Interviewer: The target is an SsgA family sporulation/cell division regulator from Streptomyces: MQLLLGPDEAVPVAGRFSYRSDRPYEVEVAFISRGRTVATWLFARELLLAGLHGEAGEGDVRVWPFRRPGEPRRVHIELSTDDSICELSVRASELTPWLEQTAAIVPPGHEGHYLDLDTHLARLLAGKC

The starting antibody Fv, with heavy (HC) and light (LC) chains each numbered sequentially, is: VH: EVQLVQSGAEVKKPGESLKISCKGSGYSFTYANLHWVRQAPGQRLEWMGSINAYNGKPAYNQKFKDRFVFSLDTSVSTAYLQISSLKAEDTAVYYCARLLFLYLDYWGQGTTVTVSS VL: DIQMTQSPSSVSASVGDRVTITCSASQGDDDELNWYQQKPGKAPKLLIYHAKKLQSGVPSRFSGSGSGTDFTLTISSLQPEDFATYYCQYYEDYAVTFGGGTKLEIK

Co-folded model of the target and the binder:
């Protein structure tokens, strides 16, 4: 995962995407620095699913696909606060398989069937950039 | 289970118009793009374009920009393909297909359109 | 725009034969190439996605290989139900490009 600092400037950042079947509408992204979580964002899984193939946004979160000619396909995530904007970039080749795993656990459109599930089998692989 | 069900076969005369429907079920309709694919008799698959079910924005193959319109009614999870000023070369089977994870995983059964005088 | 070259355009083969179909993209740097099977009068059916991954319910005699711009579909031992038309398809930035198709016929 990359933090975008400008048009041609990015730095690698460690991040963990997490999904739970007992919270089937949400995705958690944790930013890791020096082995510690330094920030956590929660937003709708729908934004990542829709953001694979077009711009999607709700509240302080925007997601869209991005590709420069000759470069791997990426997904950009914009996180806005009152006084700053943070732009993140994840390879589509890493994000898509993770989203497919979440869909195998809770099919999109069937989230309501999984509310209040208390199960340890709903864990997801944590991902790092 | 995910299904895409298209409207029935059409027989039309040149100059008429038609509207094909594609109803999705078994998934959240707004999560995916819907693509339209044409196949004339004995011919290859031909991509016509897509519509983003999240924001309603269509994208057209340049060949199909003039007489072909994609639209949605999200309240009934249905996409539409409208063809105006029909020509004999519009005779084909028209498919809708879902793209969620960057491949067309579910296809409608196809709508056969015959345009003849 | 991406151009897809699929070859051969047709192939005659016998049950039990090994068949290889190729697809070349004019450009590309990922594995977003997919393979479909179509029988007469039917909608296409997804066989392989992300170049190499087998769709659920597809027999293991089907396999995909390749990366970047050059991709291959292999059927290791043809069965009677495999006689169909096969299409490759590449996805780039909202656009879908199909190969010209390969008609697989009984010899």
């Amino acid at each position: 995962m990359q933090l975008l600092l400008g048009p041609d400037e990015a730095v690698p950042v460690a991040g963990r995407f997490s999904y739970r079947s007992d919270r089937p509408y949400e995705v958690e992204v944790a930013f890791i620095s020096r082995g510690r979580t330094v920030a956590t964002w929660l937003f709708a899984r729908e934004l990542l699913l829709a953001g694979l193939h077009g711009e999607a946004g709700e509240g302080d979160v925007r997601v869209w696909p991005f590709r420069r000619p000759g470069e791997p396909r990426r997904v950009h995530i914009e996180l806005s606060t009152d006084d700053s904007i943070c732009e993140l970039s994840v390879r589509a080749s890493e994000l898509t398989p993770w989203l497919e795993q979440t869909a195998a656990i809770v099919p999109p459109g069937h989230e309501g069937h999984y509310l209040d599930l208390d199960t340890h089998l709903a864990r997801l692989l944590a991902g790092k950039c | 289970e995910v299904q895409l069900v298209q409207s029935g076969a059409e027989v039309k005369k040149p100059g008429e118009s038609l509207k094909i429907s594609c109803k999705g079920s078994g998934y959240s309709f707004t999560y995916a793009n819907l693509h339209w694919v044409r196949q004339a008799p004995g011919q290859r698959l031909e991509w016509m374009g897509s519509i983003n079910a999240y924001n309603g924005k269509p994208a057209y193959n340049q060949k199909f920009k003039d007489r072909f319109v994609f639209s949605l009614d999200t309240s009934v999870s249905t996409a539409y393909l409208q063809i105006s000023s029909l020509k004999a070369e519009d005779t084909a089977v028209y498919y809708c297909a879902r793209l969620l994870f960057l491949y067309l995983d579910y296809w409608g059964q196809g709508t056969t359109v015959t345009v003849s005088s | 725009d991406i151009q897809m070259t699929q070859s051969p355009s047709s192939v005659s083969a016998s049950v039990g034969d090994r068949v290889t179909i190729t697809c070349s993209a004019s450009q590309g740097d990922d594995d977003e190439l997919n393979w479909y099977q179509q029988k007469p009068g039917k909608a296409p059916k997804l066989l392989i996605y992300h170049a190499k991954k087998l769709q659920s319910g597809v027999p293991s005699r089907f396999s995909g290989s390749g990366s970047g711009t050059d991709f291959t579909l292999t059927i290791s031992s043809l069965q009677p139900e495999d006689f169909a038309t096969y299409y490759c398809q590449y996805y780039e930035d909202y656009a879908v490009t199909f190969g010209g198709g390969t008609k697989l016929e009984i010899k």

Designer: Every structure and binding outcome here is predicted, and none is measured.

Interviewer: LC E32 rests against target R73. Should LC E32Y bind worse than the starting design?

Designer: No, about the same is predicted, so the start remains our baseline. Tyrosine also lies against R73, while LC H50 loses its hydrogen bond to target E100.

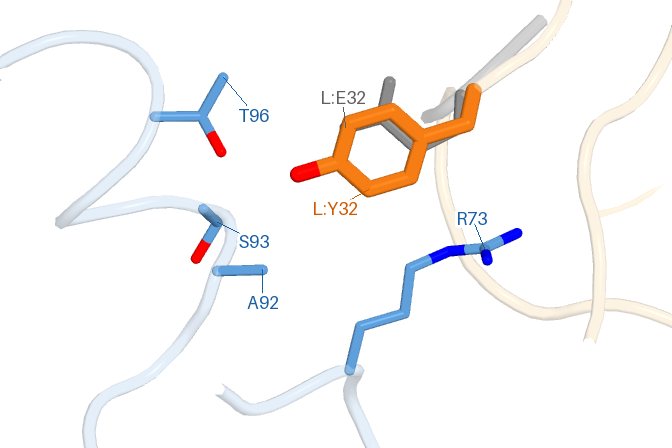
LC E32Y, with the old side chain gray, the new one orange, and target R73, A92, S93 and T96 blue. The close-ups each come from a single predicted structure, whose polar contacts are dashed; only those that persist from model to model count as bonds in the text.

Interviewer: HC Y31 touches target E46, L49, H53, P108 and E111. HC F101 sits against target L49, T96, L99, E100 and A103, and LC D30 pairs with target R67 and R73. What would HC Y31K/F101T with LC D30W do?

Designer: Binding would probably weaken greatly. No reliable pose emerges, so the cause is uncertain, though two aromatic contacts and an acidic partner disappear at once.

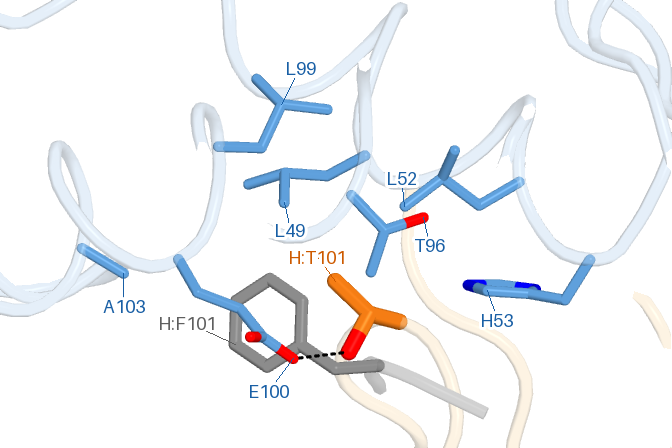
HC F101T beside target L49, L52, T96 and L99.

Interviewer: HC Y54 contacts target E46, A50, A56 and the G57 backbone, and LC E92 touches target R67. Does HC Y54F/F101I with LC E92D weaken or strengthen the grip?

Designer: It weakens the predicted grip sharply. Each substitution looks conservative, yet together they leave no trustworthy pose, and none can be singled out.

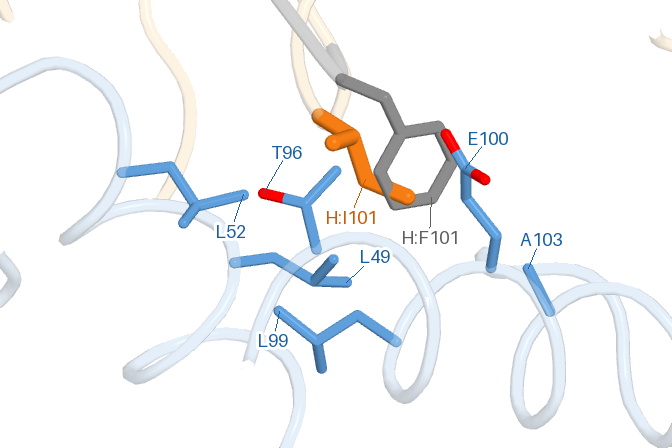
HC F101I beside target L49, L52, L99 and E100.

Interviewer: LC D29 forms a salt bridge with target R67 and touches E71. Should LC D29Y bind worse than the baseline?

Designer: No, the prediction is about level. The ring lies against target G70 and E71, perhaps making up for the salt bridge.

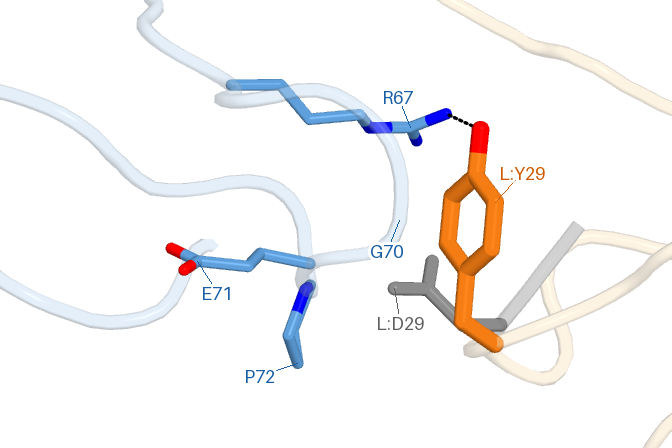
LC D29Y with target R67, G70, E71 and P72.

Interviewer: HC Y54 hydrogen-bonds to target G57, and the LC Y91 backbone to target R73. Suppose HC Y54S and LC Y91E go in together?

Designer: Binding would probably be far weaker, and the model cannot place the antibody confidently. Losing two large rings may remove packing or loop support.

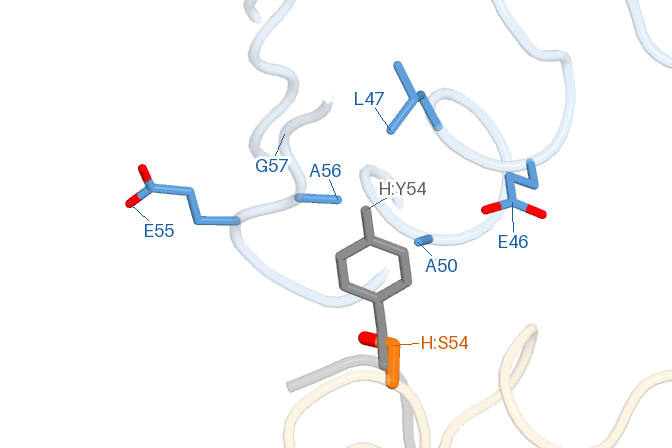
HC Y54S near target E46, A50, A56 and G57.

Interviewer: HC L102, in the third heavy-chain binding loop, touches target L52. Does HC L102Y loosen or tighten the grip?

Designer: It tightens the predicted grip and becomes the baseline. Tyrosine keeps the L52 contact, hydrogen-bonds to that residue's backbone and reaches target R73 and A92. A longer ring with a polar tip seems to suit this partly greasy, partly polar spot. LC E32 also gains a salt bridge to R73, while hydrogen bonds around target H53 rearrange.

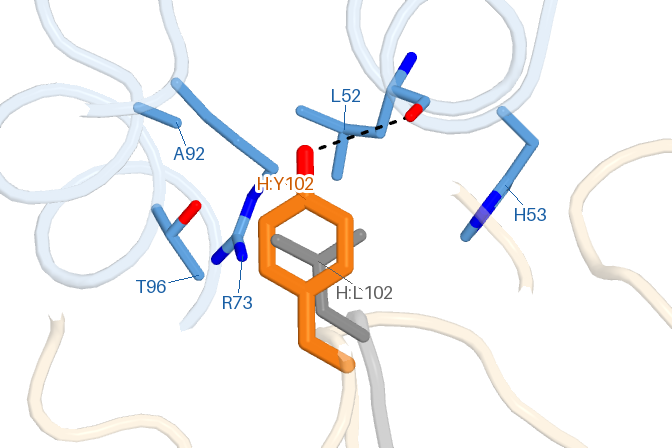
HC L102Y among target L52, H53, R73 and A92.

Interviewer: LC E32 now pairs with target R73, and LC Y94 leans on target H53 and P65. Should LC E32Y/Y94N bind worse?

Designer: No, it is expected to bind better, and both substitutions carry forward. LC Y32 hydrogen-bonds to the backbone of target S93, and LC N94 to that of H53, which may outweigh lost salt bridges to R73. LC E32Y alone changes little, hinting at the asparagine, but that comparison uses an earlier baseline.

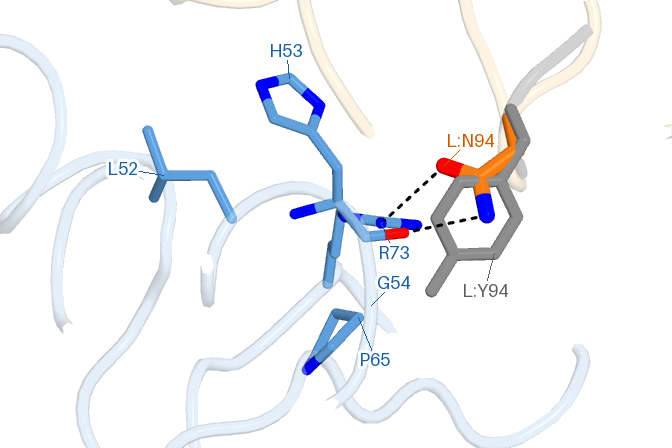
LC Y94N near target H53, G54 and P65.

Interviewer: HC Y103 hydrogen-bonds to target E100, which framework residue LC Y49 only grazes. LC Y91 brushes target H53 and R73. What would HC Y103I with LC Y49R/Y91I do?

Designer: Binding would probably weaken. LC R49 gains a salt bridge to E100 and the LC I91 backbone bonds to R73, but HC I103 hardly reaches E100. The heavy chain also loses some packing on target L49 and L52, which the new charge pair may not repay.

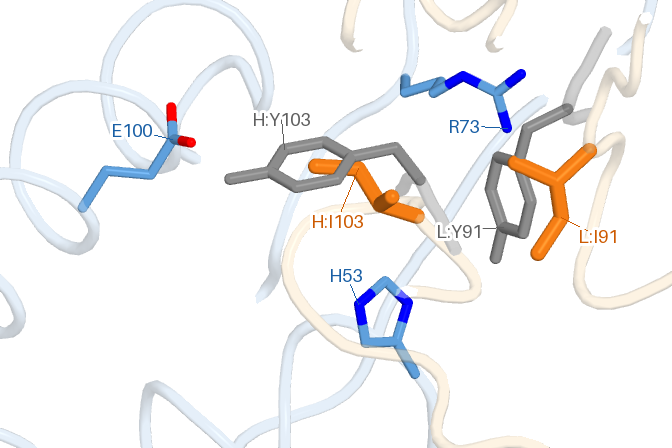
LC Y91I and HC Y103I with target H53, R73 and E100.

Interviewer: HC T30 hydrogen-bonds to target E46. Does HC T30K weaken or strengthen binding?

Designer: Neither, according to the prediction. Lysine finds no lasting contact despite the nearby acid, so that hydrogen bond seems dispensable.

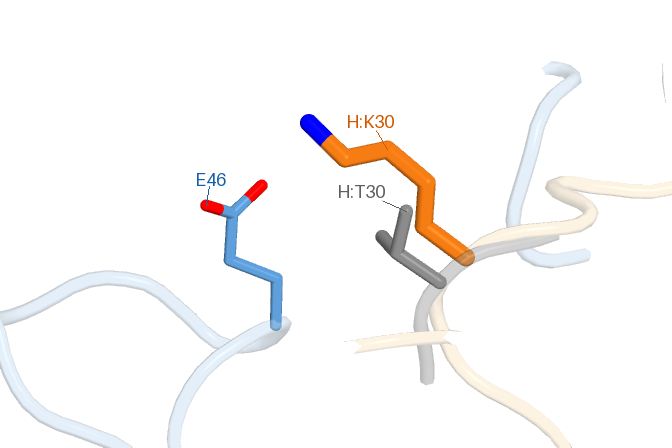
HC T30K beside target E46.

Interviewer: HC L100 contacts target L49 and H53, while HC Y102 engages target L52, H53, R73 and T96. Should HC L100Y/Y102M bind worse than the baseline?

Designer: Yes, it is predicted to. HC Y100 touches L49 and target P108, but HC M102 keeps only L52. Methionine cannot reproduce tyrosine's hydrogen bonds, a plausible cost, although either substitution could contribute.

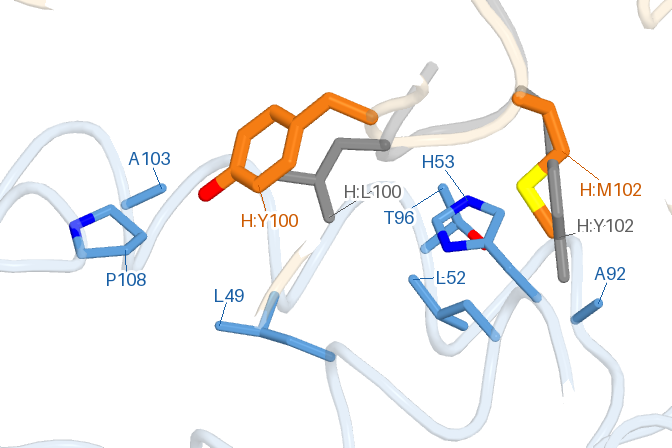
HC L100Y/Y102M with target L49, L52, H53 and P108.

Interviewer: HC Y31 covers target E46, L49 and P108, LC Y32 bonds to target S93, and LC E92 pairs with target R67. Suppose we introduce HC Y31S with LC Y32H/E92D?

Designer: Probably little would change. HC S31 still touches L49, LC H32 has no stable partner, and LC D92 pairs with both R67 and target R73. Either the two tyrosines matter little here, or the gains offset their loss.

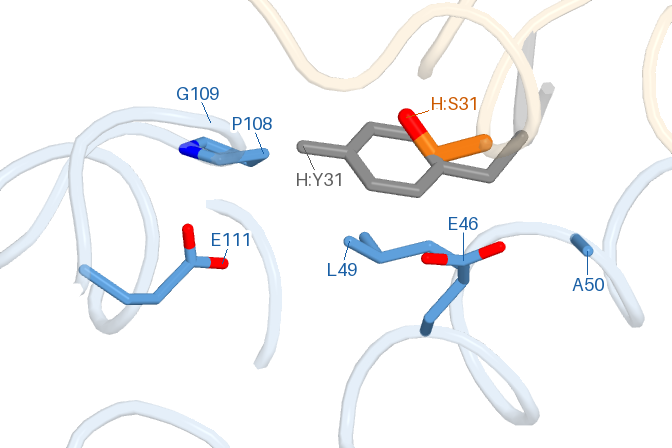
HC Y31S near target E46, L49 and P108.

Interviewer: Next to HC Y31, HC A32 scarcely reaches target H53. HC F101 lies against target L49, L52, L99, E100 and A103. Does HC Y31K/A32Y/F101Q weaken or strengthen the grip?

Designer: The predicted grip is much weaker, with no dependable pose. Polar glutamine may suit that leucine-rich patch poorly, but the substitutions cannot be separated.

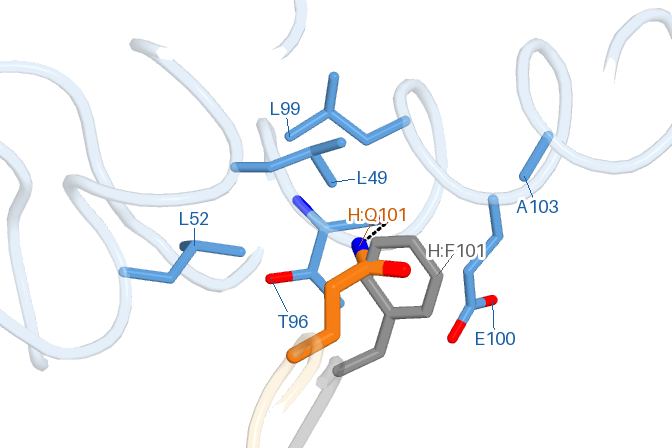
HC F101Q among target L49, L52, L99 and A103.

Interviewer: LC K53 just skims target P97 and E100. Should LC K53F bind worse?

Designer: No, about the same is expected. Phenylalanine makes no persistent contact, suggesting a peripheral position in this pose.

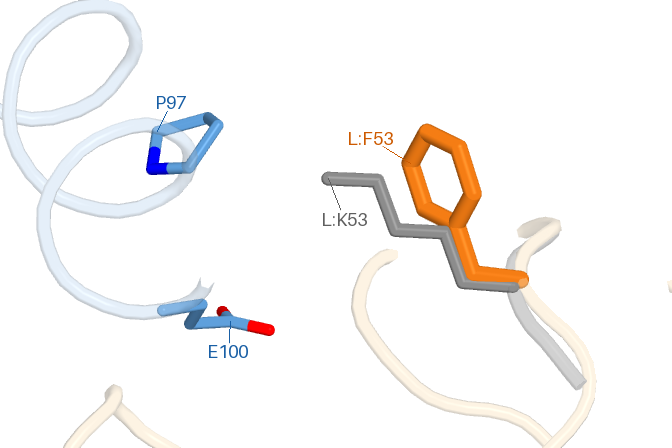
LC K53F near target P97 and E100.

Interviewer: HC A32 grazes target H53, HC Y54 meets target A50, A56 and G57, and HC F101 covers the leucine patch. What would HC A32Y/Y54F/F101I do?

Designer: Predicted binding improves, and this candidate becomes the baseline. The pose shifts. HC Y32 hydrogen-bonds to target E46 and takes over the contacts with target L49 and P108 from HC Y31. HC F54 keeps only A56. HC I101 nestles against target L49, L52, T96, L99 and E100, with its backbone bonded to H53.

HC Y54F/F101I also appears in the much weaker candidate with LC E92D, so context matters. The added tyrosine may support a pose that suits isoleucine, but no candidate isolates it.

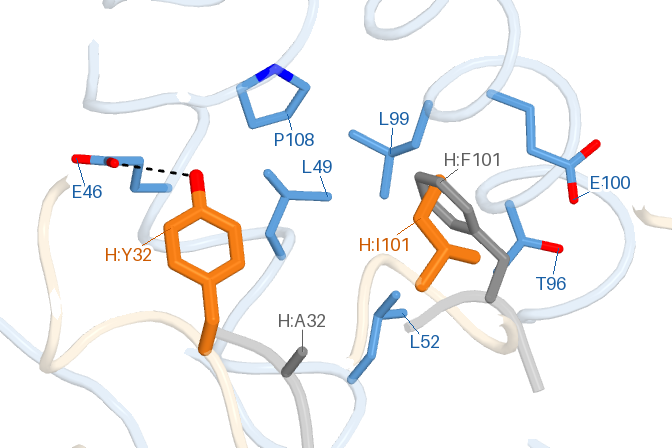
HC A32Y/F101I with target E46, L49, L52, L99 and P108.

Interviewer: HC Y27 brushes target G109, HC Y32 holds target E46, L49 and P108, and HC Y102 now touches target H53 and T96. Should HC Y27N/Y32W/Y102R bind worse?

Designer: Yes, far worse in the prediction. HC W32 only grazes E46, and neither HC N27 nor HC R102 holds a contact. Tryptophan may be too bulky, and arginine may be repelled by target R73.

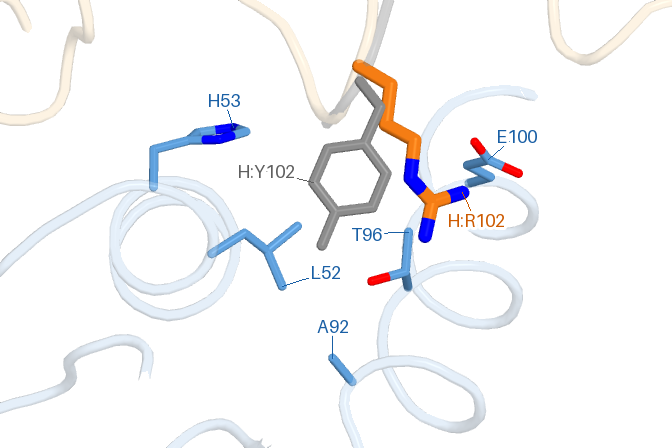
HC Y102R near target L52, H53 and T96.

Interviewer: HC L99 rests on target H53, while LC A95 has no regular contact. Suppose HC L99I and LC A95T are introduced?

Designer: Binding would probably weaken. HC I99 still touches H53 and LC T95 still has no partner, so their own contacts explain little. HC I101 loses its backbone bond to H53, possibly through a change in loop shape.

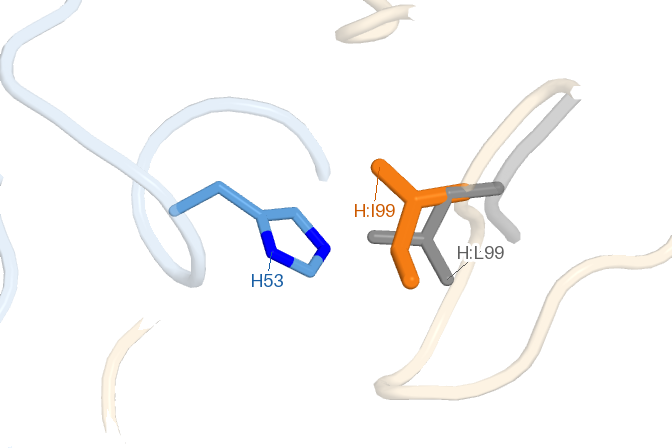
HC L99I beside target H53.

Interviewer: HC N33 lightly touches target H53. Does HC N33S weaken or strengthen the grip?

Designer: It weakens the modelled grip. Serine touches H53 just as lightly, but HC I101 and LC Y91 lose their hydrogen bonds to it, and HC Y102 trades it for target L52. Asparagine may help position those neighbours.

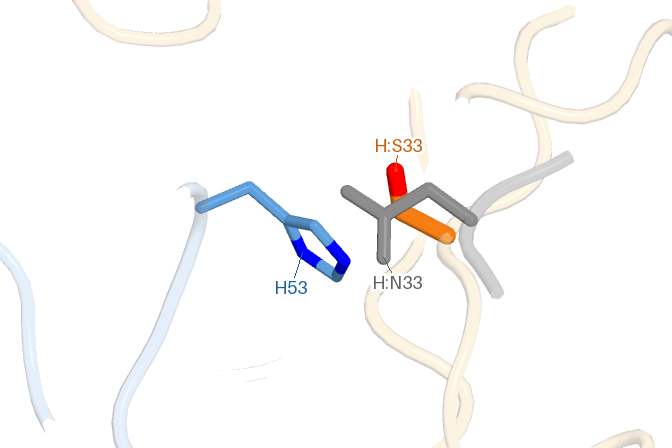
HC N33S beside target H53.

Interviewer: Which design comes out best overall?

Designer: The one carrying HC A32Y/Y54F/F101I/L102Y and LC E32Y/Y94N. It is predicted to bind far better than the start, with a confidently modelled interface: VH: EVQLVQSGAEVKKPGESLKISCKGSGYSFTYYNLHWVRQAPGQRLEWMGSINAFNGKPAYNQKFKDRFVFSLDTSVSTAYLQISSLKAEDTAVYYCARLLIYYLDYWGQGTTVTVSS VL: DIQMTQSPSSVSASVGDRVTITCSASQGDDDYLNWYQQKPGKAPKLLIYHAKKLQSGVPSRFSGSGSGTDFTLTISSLQPEDFATYYCQYYEDNAVTFGGGTKLEIK

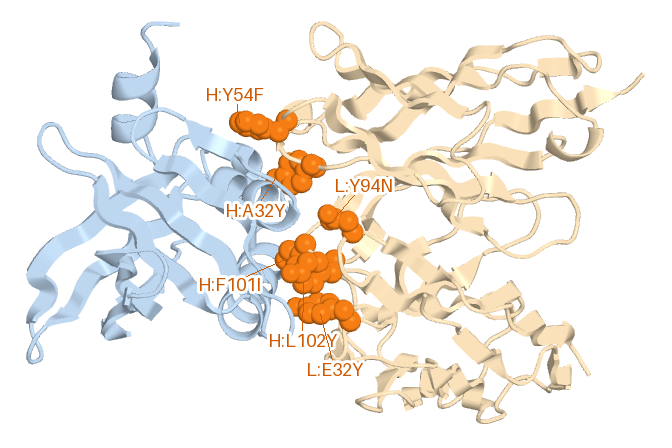
The final complex, with the target pale blue, the binder pale orange and side chains that differ from the start as orange spheres.

Interviewer: What does this target want from a binder?

Designer: The predictions favor a hydrophobic side chain at HC 101 against target L49, L52 and L99, either phenylalanine or, with suitable neighbours, isoleucine. They favor tyrosines on either side, at HC 32 against target E46, L49 and P108, and at HC 102 near target H53 and T96. HC L102Y is the only gain shown by a lone substitution.

Around target H53, they favor keeping HC L99, HC N33, LC Y91 and LC N94, which combine packing with hydrogen bonds and likely loop support. At the rim, acidic LC D30 and LC D93 meet the target's R67 and R73 patch, while LC H50 and LC K53 meet target E100, though several rim substitutions change little.

The predictions argue against combinations that put a polar residue at HC 101, replace HC Y102 or disturb the contacts around H53. Even conservative substitutions need judging together, since the same pair can appear in both a much weaker candidate and the best one.